Designing a minibinder for eukaryotic translation initiation factor 1

A tyrosine in a surface loop marks the binding site on our target, eukaryotic translation initiation factor 1 L homeolog. Nearby lie a helix studded with lysines and a stretch of largely nonpolar residues. The partner is an 80-residue minibinder. Every structure and every effect on binding described here is computed, not measured.

Target sequence: MSAIHNLQPFDPFANVSTGALWLPAGGEDSIHIRIQQRNGRKTLTTVQGIADAYDKKKLVKAFKKKFACNGTVVDHPEYGEVIQLQGDQRKNACQFLMEVGLAKEDQLKVHGF

Starting binder sequence: SPEEEAEERFVRLFSAYLHRRIDALERAGDLAAAMAVRLRIFNFYFRAVHRRYREQAGDDDPEDFPPETEEEREFRRRLQ

The two are predicted to dock like this:
Amino acid sequence: MSAIHNLQPFDPFANVSTGALWLPAGGEDSIHIRIQQRNGRKTLTTVQGIADAYDKKKLVKAFKKKFACNGTVVDHPEYGEVIQLQGDQRKNACQFLMEVGLAKEDQLKVHGF
Amino acid sequence: SPEEEAEERFVRLFSAYLHRRIDALERAGDLAAAMAVRLRIFNFYFRAVHRRYREQAGDDDPEDFPPETEEEREFRRRLQ
């Protein structure tokens, strides 16, 4: 609870209602795919842990074209660039990351369901 | 159409080829070479998505879509 008062640009406080935290459980090789609900019931899917070598803005552009959804890249002070996708895109994100070659199935950690 | 089917086959087979190269390099411990191939798949797939879903393109920058590489052209020829 008190950790939510850290004055970071992406305040973990926004995750209190969903319970999920942005902190990695441990795996440096892992890509974490999470679902979040914002106030007002819209669902977001976040993708955390993609290596810095990849241009995540390009990744989001391609994802938006293939799955016809909105998406953006946000900067997290601790975890770097995190992809946000509109809706429940957990299955689509897993498929896409494997097709692109960023991850094998065992590197993908899906949370929140 | 036959043209769309040929393109889908090429994308599938060339992607599979690059994935096999990645797997071999990672098993050998050459992670830098594996990363270089992963970046090639990333750029290849990005171009393939652009060609496949042009009607949904919004803010495409032509400079984001480099032309096919010689390796891609050679692989495509071998499939004929």
């Amino acid at each position: 609870m008190s950790a939510i008062h850290n004055l970071q640009p992406f305040d973990p406080f926004a995750n209190v209602s969903t319970g999920a935290l942005w902190l990695p459980a441990g795996g440096e090789d892992s890509i974490h795919i999470r679902i979040q609900q914002r106030n007002g019931r819209k669902t977001l899917t976040t993708v955390q842990g993609i290596a810095d070598a990849y241009d995540k803005k390009k990744l989001v552009k391609a994802f938006k074209k293939k799955f016809a959804c909105n998406g953006t890249v946000v900067d997290h002070p601790e975890y770097g660039e995190v992809i946000q996708l509109q809706g429940d895109q957990r299955k689509n994100a897993c498929q896409f990351l494997m097709e692109v070659g960023l991850a094998k199935e065992d590197q993908l950690k899906v949370h929140g369901f | 159409s036959p043209e769309e089917e040929a393109e889908e086959r090429f994308v599938r087979l060339f992607s599979a080829y690059l994935h096999r190269r990645i797997d071999a390099l990672e098993r050998a411990g050459d992670l830098a070479a594996a990363m270089a191939v992963r970046l090639r798949i990333f750029n290849f797939y990005f171009r393939a998505v652009h060609r496949r879903y042009r009607e949904q393109a919004g803010d495409d920058d032509p400079e984001d879509f480099p032309p096919e590489t010689e390796e891609e052209r050679e692989f495509r020829r071998r499939l004929q």

At the start, the binder's second helix lies across target Tyr54, Leu59, Ala62 and Val100. Acidic side chains on its first helix pair with target Lys104, while others in a loop pair with target Lys61 and Lys65. Each step makes one mutation in the reference, meaning the best design so far, and is judged against it.

Q: What does p.Arg38Met, in the binder's second helix, do to the starting design?

A: The predicted effect is strongly negative. Arg38 rests against target Tyr54 and hydrogen bonds to the backbone of target Gly101, whereas the variant cannot be placed reliably. Methionine keeps a long side chain but lacks arginine's hydrogen-bond donors, which may be the costly loss.

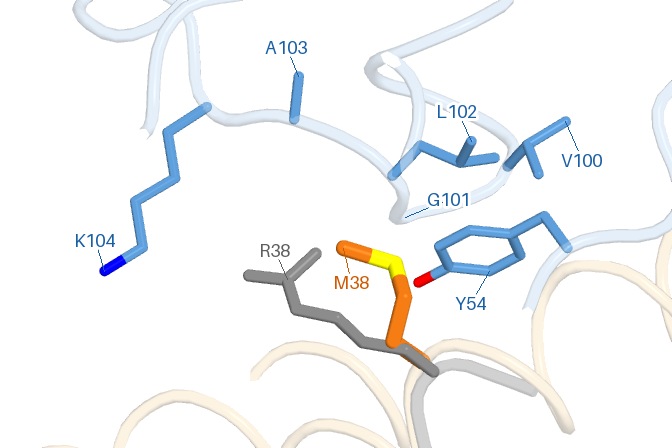
Binder p.Arg38Met near target Tyr54, Gly101 and Lys104, with the old side chain gray, the new one orange and target residues blue. Here and below, any dashes link polar atoms that lie close in one sampled model; the discussion ignores those that don't recur across predictions.

Q: How does p.Asp64Tyr fare in the binder's loop?

A: It has a negative predicted effect. Asp64 forms a salt bridge with target Lys61, which a bulky, uncharged tyrosine cannot reproduce. That is a plausible cause, though the variant has no dependable bound model to inspect.

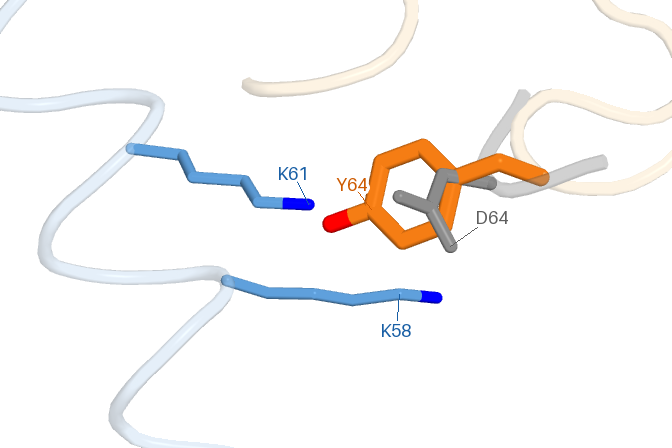
Binder p.Asp64Tyr with target Lys58 and Lys61.

Q: What if p.Ile41Val removes a carbon from a side chain on the second helix?

A: The predicted effect is positive, and this variant becomes the reference. Both isoleucine and valine lean on target Val100, so the contacts do not explain the gain. Valine may simply sit more comfortably there.

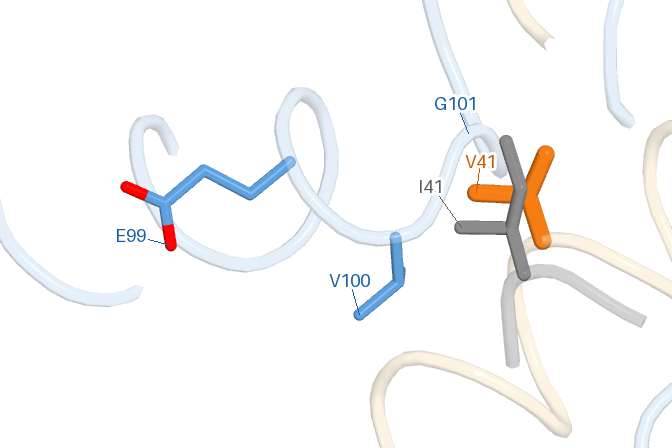
Binder p.Ile41Val beside target Glu99, Val100 and Gly101.

Q: Further along that helix, what comes of p.Phe46Thr?

A: A large positive effect is predicted, so Thr46 joins Val41 in the reference. Phenylalanine touches target Lys58 and Ala62, while the smaller threonine touches only Ala62. Elsewhere, binder His19 gains a hydrogen bond to the backbone of target Glu99, and binder Val41 reaches target Gly101. Removing the ring perhaps lets the rest of the binder settle closer.

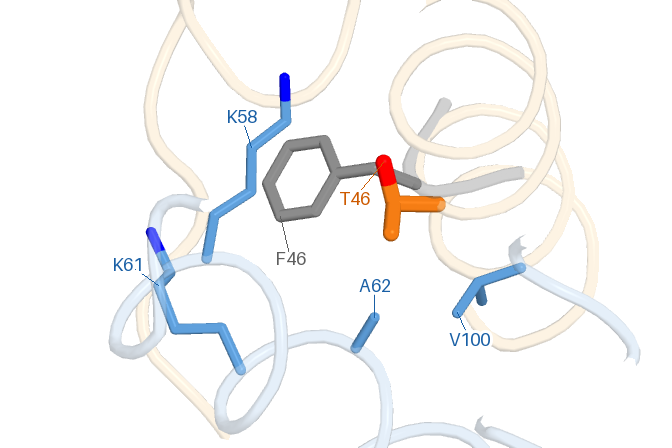
Binder p.Phe46Thr among target Lys58, Lys61, Ala62 and Val100.

Q: How does p.Phe42Leu, in the middle of the second helix, compare?

A: Its predicted effect is about neutral, and Phe42 stays. The ring nestles among target Tyr54, Lys58, Leu59, Val100 and Leu102, and the residue's backbone hydrogen bonds to that of Val100. Leucine keeps only the packing with Lys58, Leu59 and Val100, and binder Val41 loses target Gly101. Gains elsewhere may compensate: binder Arg38 meets target Tyr54, binder Thr46 meets target Lys58, and binder Asp61 forms a salt bridge with target Lys61.

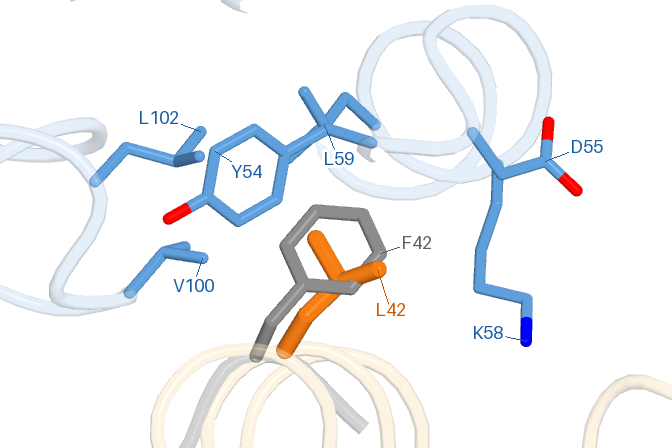
Binder p.Phe42Leu with target Tyr54, Lys58, Leu59, Val100 and Leu102.

Q: What about p.Leu31Tyr, early in the second helix?

A: Essentially no effect is predicted, and the reference stands. Neither side chain has a lasting contact with the target, which probably explains why a larger, more polar residue is tolerated.

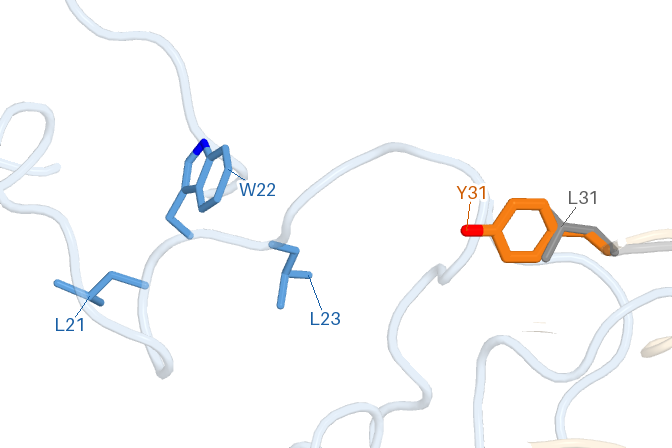
Binder p.Leu31Tyr with target Leu21, Trp22 and Leu23.

Q: What happens when p.Glu26Asp shortens an acidic side chain on the first helix?

A: The predicted effect is roughly neutral, so Glu26 remains. Either acid makes a salt bridge with target Lys104, suggesting that the flexible lysine accommodates both lengths. Binder Arg38 loses its hydrogen bond to target Gly101 without evident cost, so that bond alone may not account for the p.Arg38Met result.

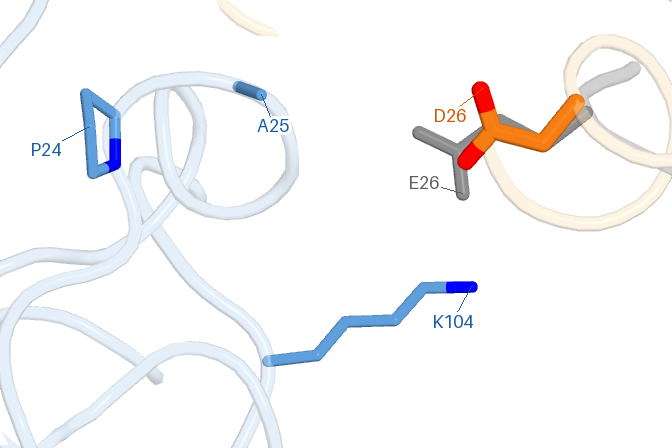
Binder p.Glu26Asp with target Pro24, Ala25 and Lys104.

Q: Back at binder position 41, what does p.Val41Leu do?

A: Here the predicted effect is positive, and Leu41 is carried forward. Like valine, leucine lies against target Val100 and Gly101, but binder Val49 now also meets target Phe96. Leucine and isoleucine are the same size, yet they rank on opposite sides of valine, so shape seems to matter more than bulk.

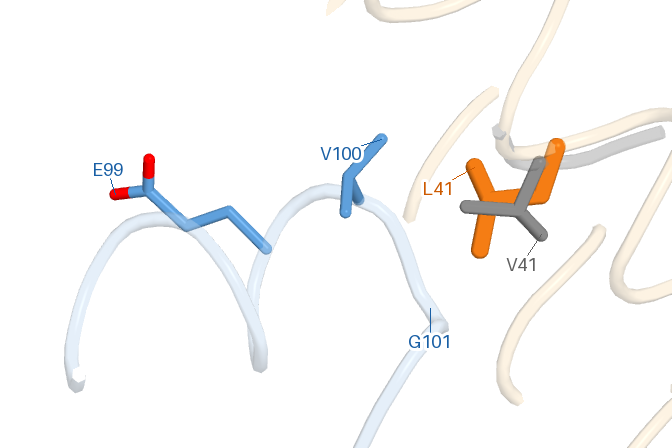
Binder p.Val41Leu beside target Glu99, Val100 and Gly101.

Q: How does the design respond when p.Tyr53Glu puts an acid in the loop?

A: The mutation is predicted to have a negative effect. Tyr53 lies along target Lys65 and Lys66, while glutamate touches only Lys65 and forms no salt bridge. Binder Phe42, Val49 and His50 lose target Lys58, Phe96 and Ala62 respectively, although binder Phe65 picks up target Lys58 and Lys61. Lysines have long hydrocarbon stems, and here a ring against those stems appears more useful than an opposite charge.

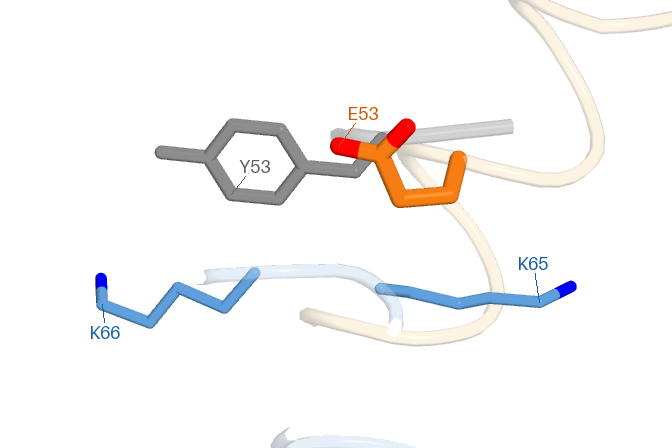
Binder p.Tyr53Glu with target Lys65 and Lys66.

Q: On the first helix, what follows from p.His19Phe?

A: The predicted effect is sharply negative. His19 hydrogen bonds to the backbone of target Glu99, and with phenylalanine no convincing bound arrangement emerges. The new ring has no nitrogen to make that bond, a likely reason for the drop.

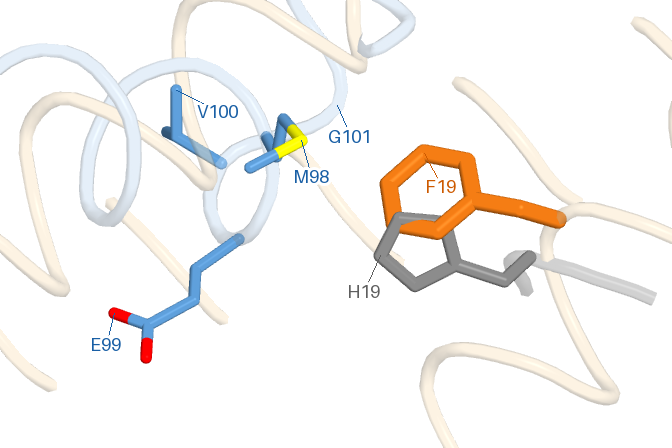
Binder p.His19Phe near target Met98, Glu99, Val100 and Gly101.

Q: What if p.Phe42Gln places an amide in the middle of the second helix?

A: A large negative effect is predicted. In the current reference, Phe42 fits against target Tyr54, Lys58, Leu59 and Val100. With glutamine the binder docks differently, and the new residue hydrogen bonds to the backbone of target Asp52 and Tyr54 while touching Ala53, Tyr54 and Asp55. These polar bonds seem a poor exchange for covering the target's greasy Leu59 and Val100.

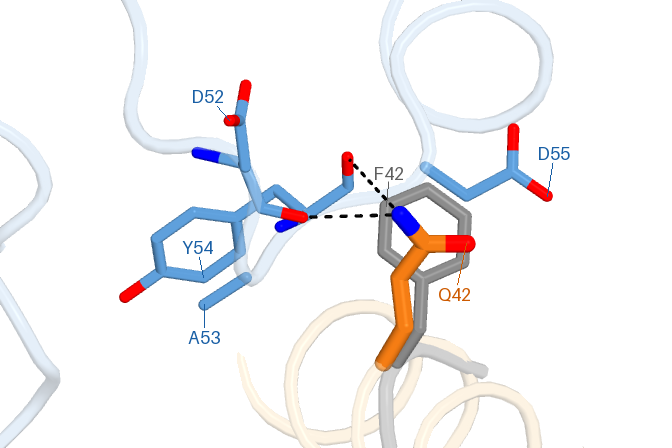
Binder p.Phe42Gln with target Asp52, Ala53, Tyr54 and Asp55.

Q: What is the result of p.Ala57Ile in the loop?

A: Its predicted effect is negative. Alanine only grazes target Lys65, and isoleucine just brushes target Lys64 and Lys65. Binder His50 loses target Lys61 and Ala62, while binder Asp64 and Phe65 gain contact with target Lys58. Isoleucine branches right beside the backbone and may reshape the loop unfavorably.

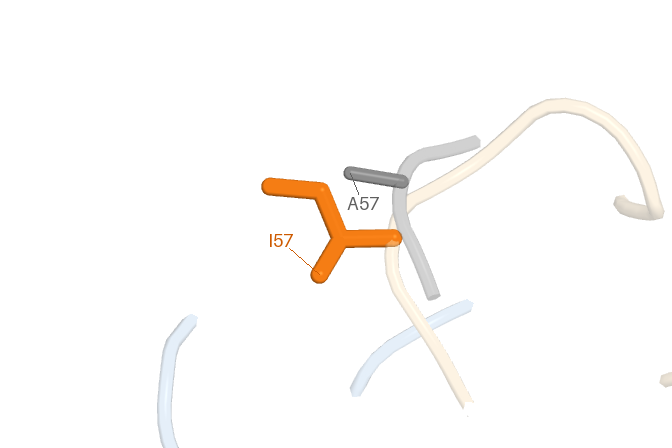
Binder p.Ala57Ile, with no target residue close enough to draw.

Q: And p.Asp59Gln, which takes a charge out of the same loop?

A: The predicted effect is close to neutral, leaving the reference unchanged. Asp59 has only a glancing contact with target Lys61, and glutamine has no persistent partner, so there is apparently little to lose.

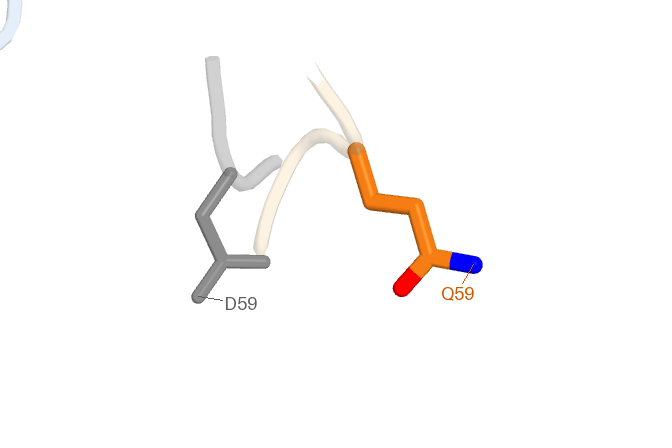
Binder p.Asp59Gln, with no target residue near enough to appear.

Q: How does another loop mutation, p.Ala57Leu, turn out?

A: No appreciable effect is predicted, and Ala57 is kept. Leucine, like alanine, merely skims target Lys65. Since this much bulk is tolerated, isoleucine's penalty more likely comes from where it branches.

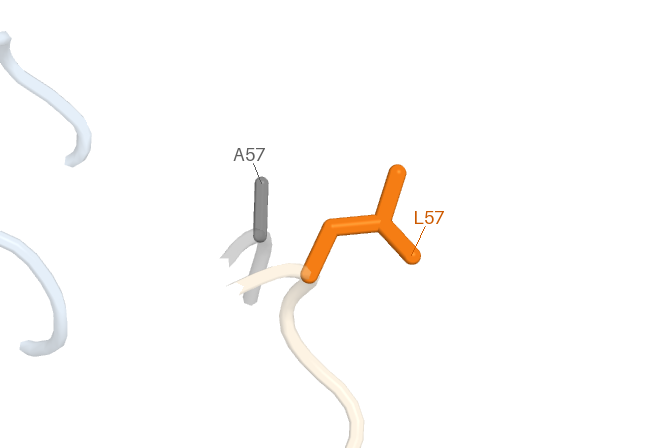
Binder p.Ala57Leu, with no target residue within drawing range.

Q: What does p.Tyr53Asn, a small neutral amide in the loop, bring?

A: The effect is predicted to be strongly negative. Asparagine keeps tyrosine's contact with target Lys65 but not Lys66, and the binder shifts. Binder His50 leaves target Ala62, and binder Gln56 loses its backbone hydrogen bond and packing with target Lys65. Together with the glutamate result, this suggests that the broad ring helps seat this region.

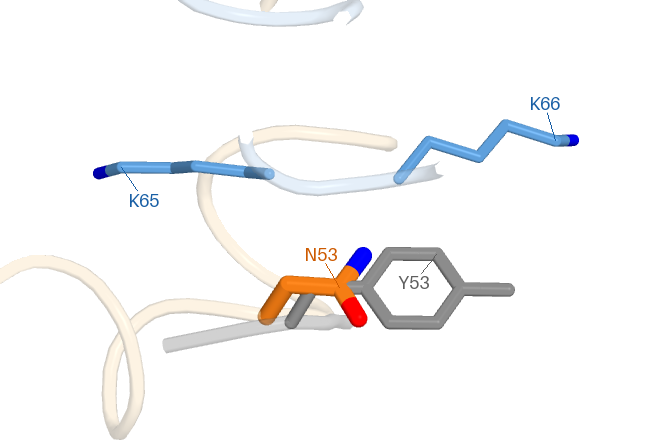
Binder p.Tyr53Asn with target Lys65 and Lys66.

Q: What happens when p.Phe42Trp enlarges the ring on the second helix?

A: The predicted effect is negative by a wide margin. Tryptophan retains target Tyr54, Lys58, Leu59 and Val100 and adds Asp55 and Leu102. However, binder Val49 parts from target Phe96, and binder Asp64 stops packing against target Lys61. The larger ring may gain local contact at the expense of the wider fit.

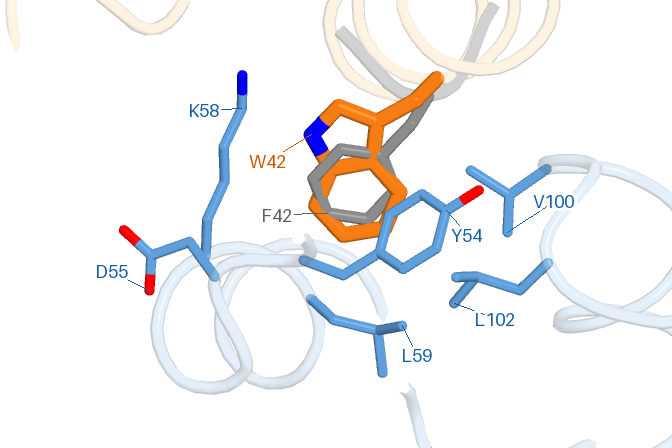
Binder p.Phe42Trp among target Tyr54, Asp55, Lys58, Leu59, Val100 and Leu102.

The best design overall carries p.Ile41Leu and p.Phe46Thr, and their combined predicted effect relative to the start is strongly positive. Its interface is modelled with confidence.

Final binder sequence: SPEEEAEERFVRLFSAYLHRRIDALERAGDLAAAMAVRLRLFNFYTRAVHRRYREQAGDDDPEDFPPETEEEREFRRRLQ

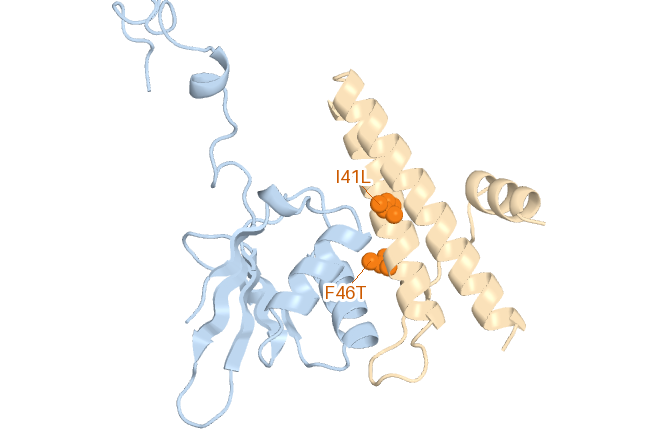
The whole final complex, with the target pale blue, the binder pale orange and the side chains changed from the start, Leu41 and Thr46, as orange spheres.

For this target, the predictions favor a carefully sized nonpolar core on the binder's second helix. Position 42 suits phenylalanine or leucine against target Leu59 and Val100. Leucine is the best of the residues tried at position 41, and compact threonine is much preferred to phenylalanine at position 46, opposite target Ala62.

Around that core, they favor binder His19 and Arg38, which hydrogen bond to the target backbone at Glu99 and Gly101. The target's lysines call for different partners: an acid at binder position 64 for Lys61, either acid at binder position 26 for Lys104, and the ring of binder Tyr53 for Lys65 and Lys66. Binder positions 31 and 59 tolerate the changes tried.

The predictions argue against glutamine or tryptophan at binder position 42, smaller polar residues at 53, isoleucine at 57, and giving up the hydrogen-bonding or charged groups at 19, 38 and 64. They reward side chains that let the whole interface fit, even when a larger one would touch more of the target locally.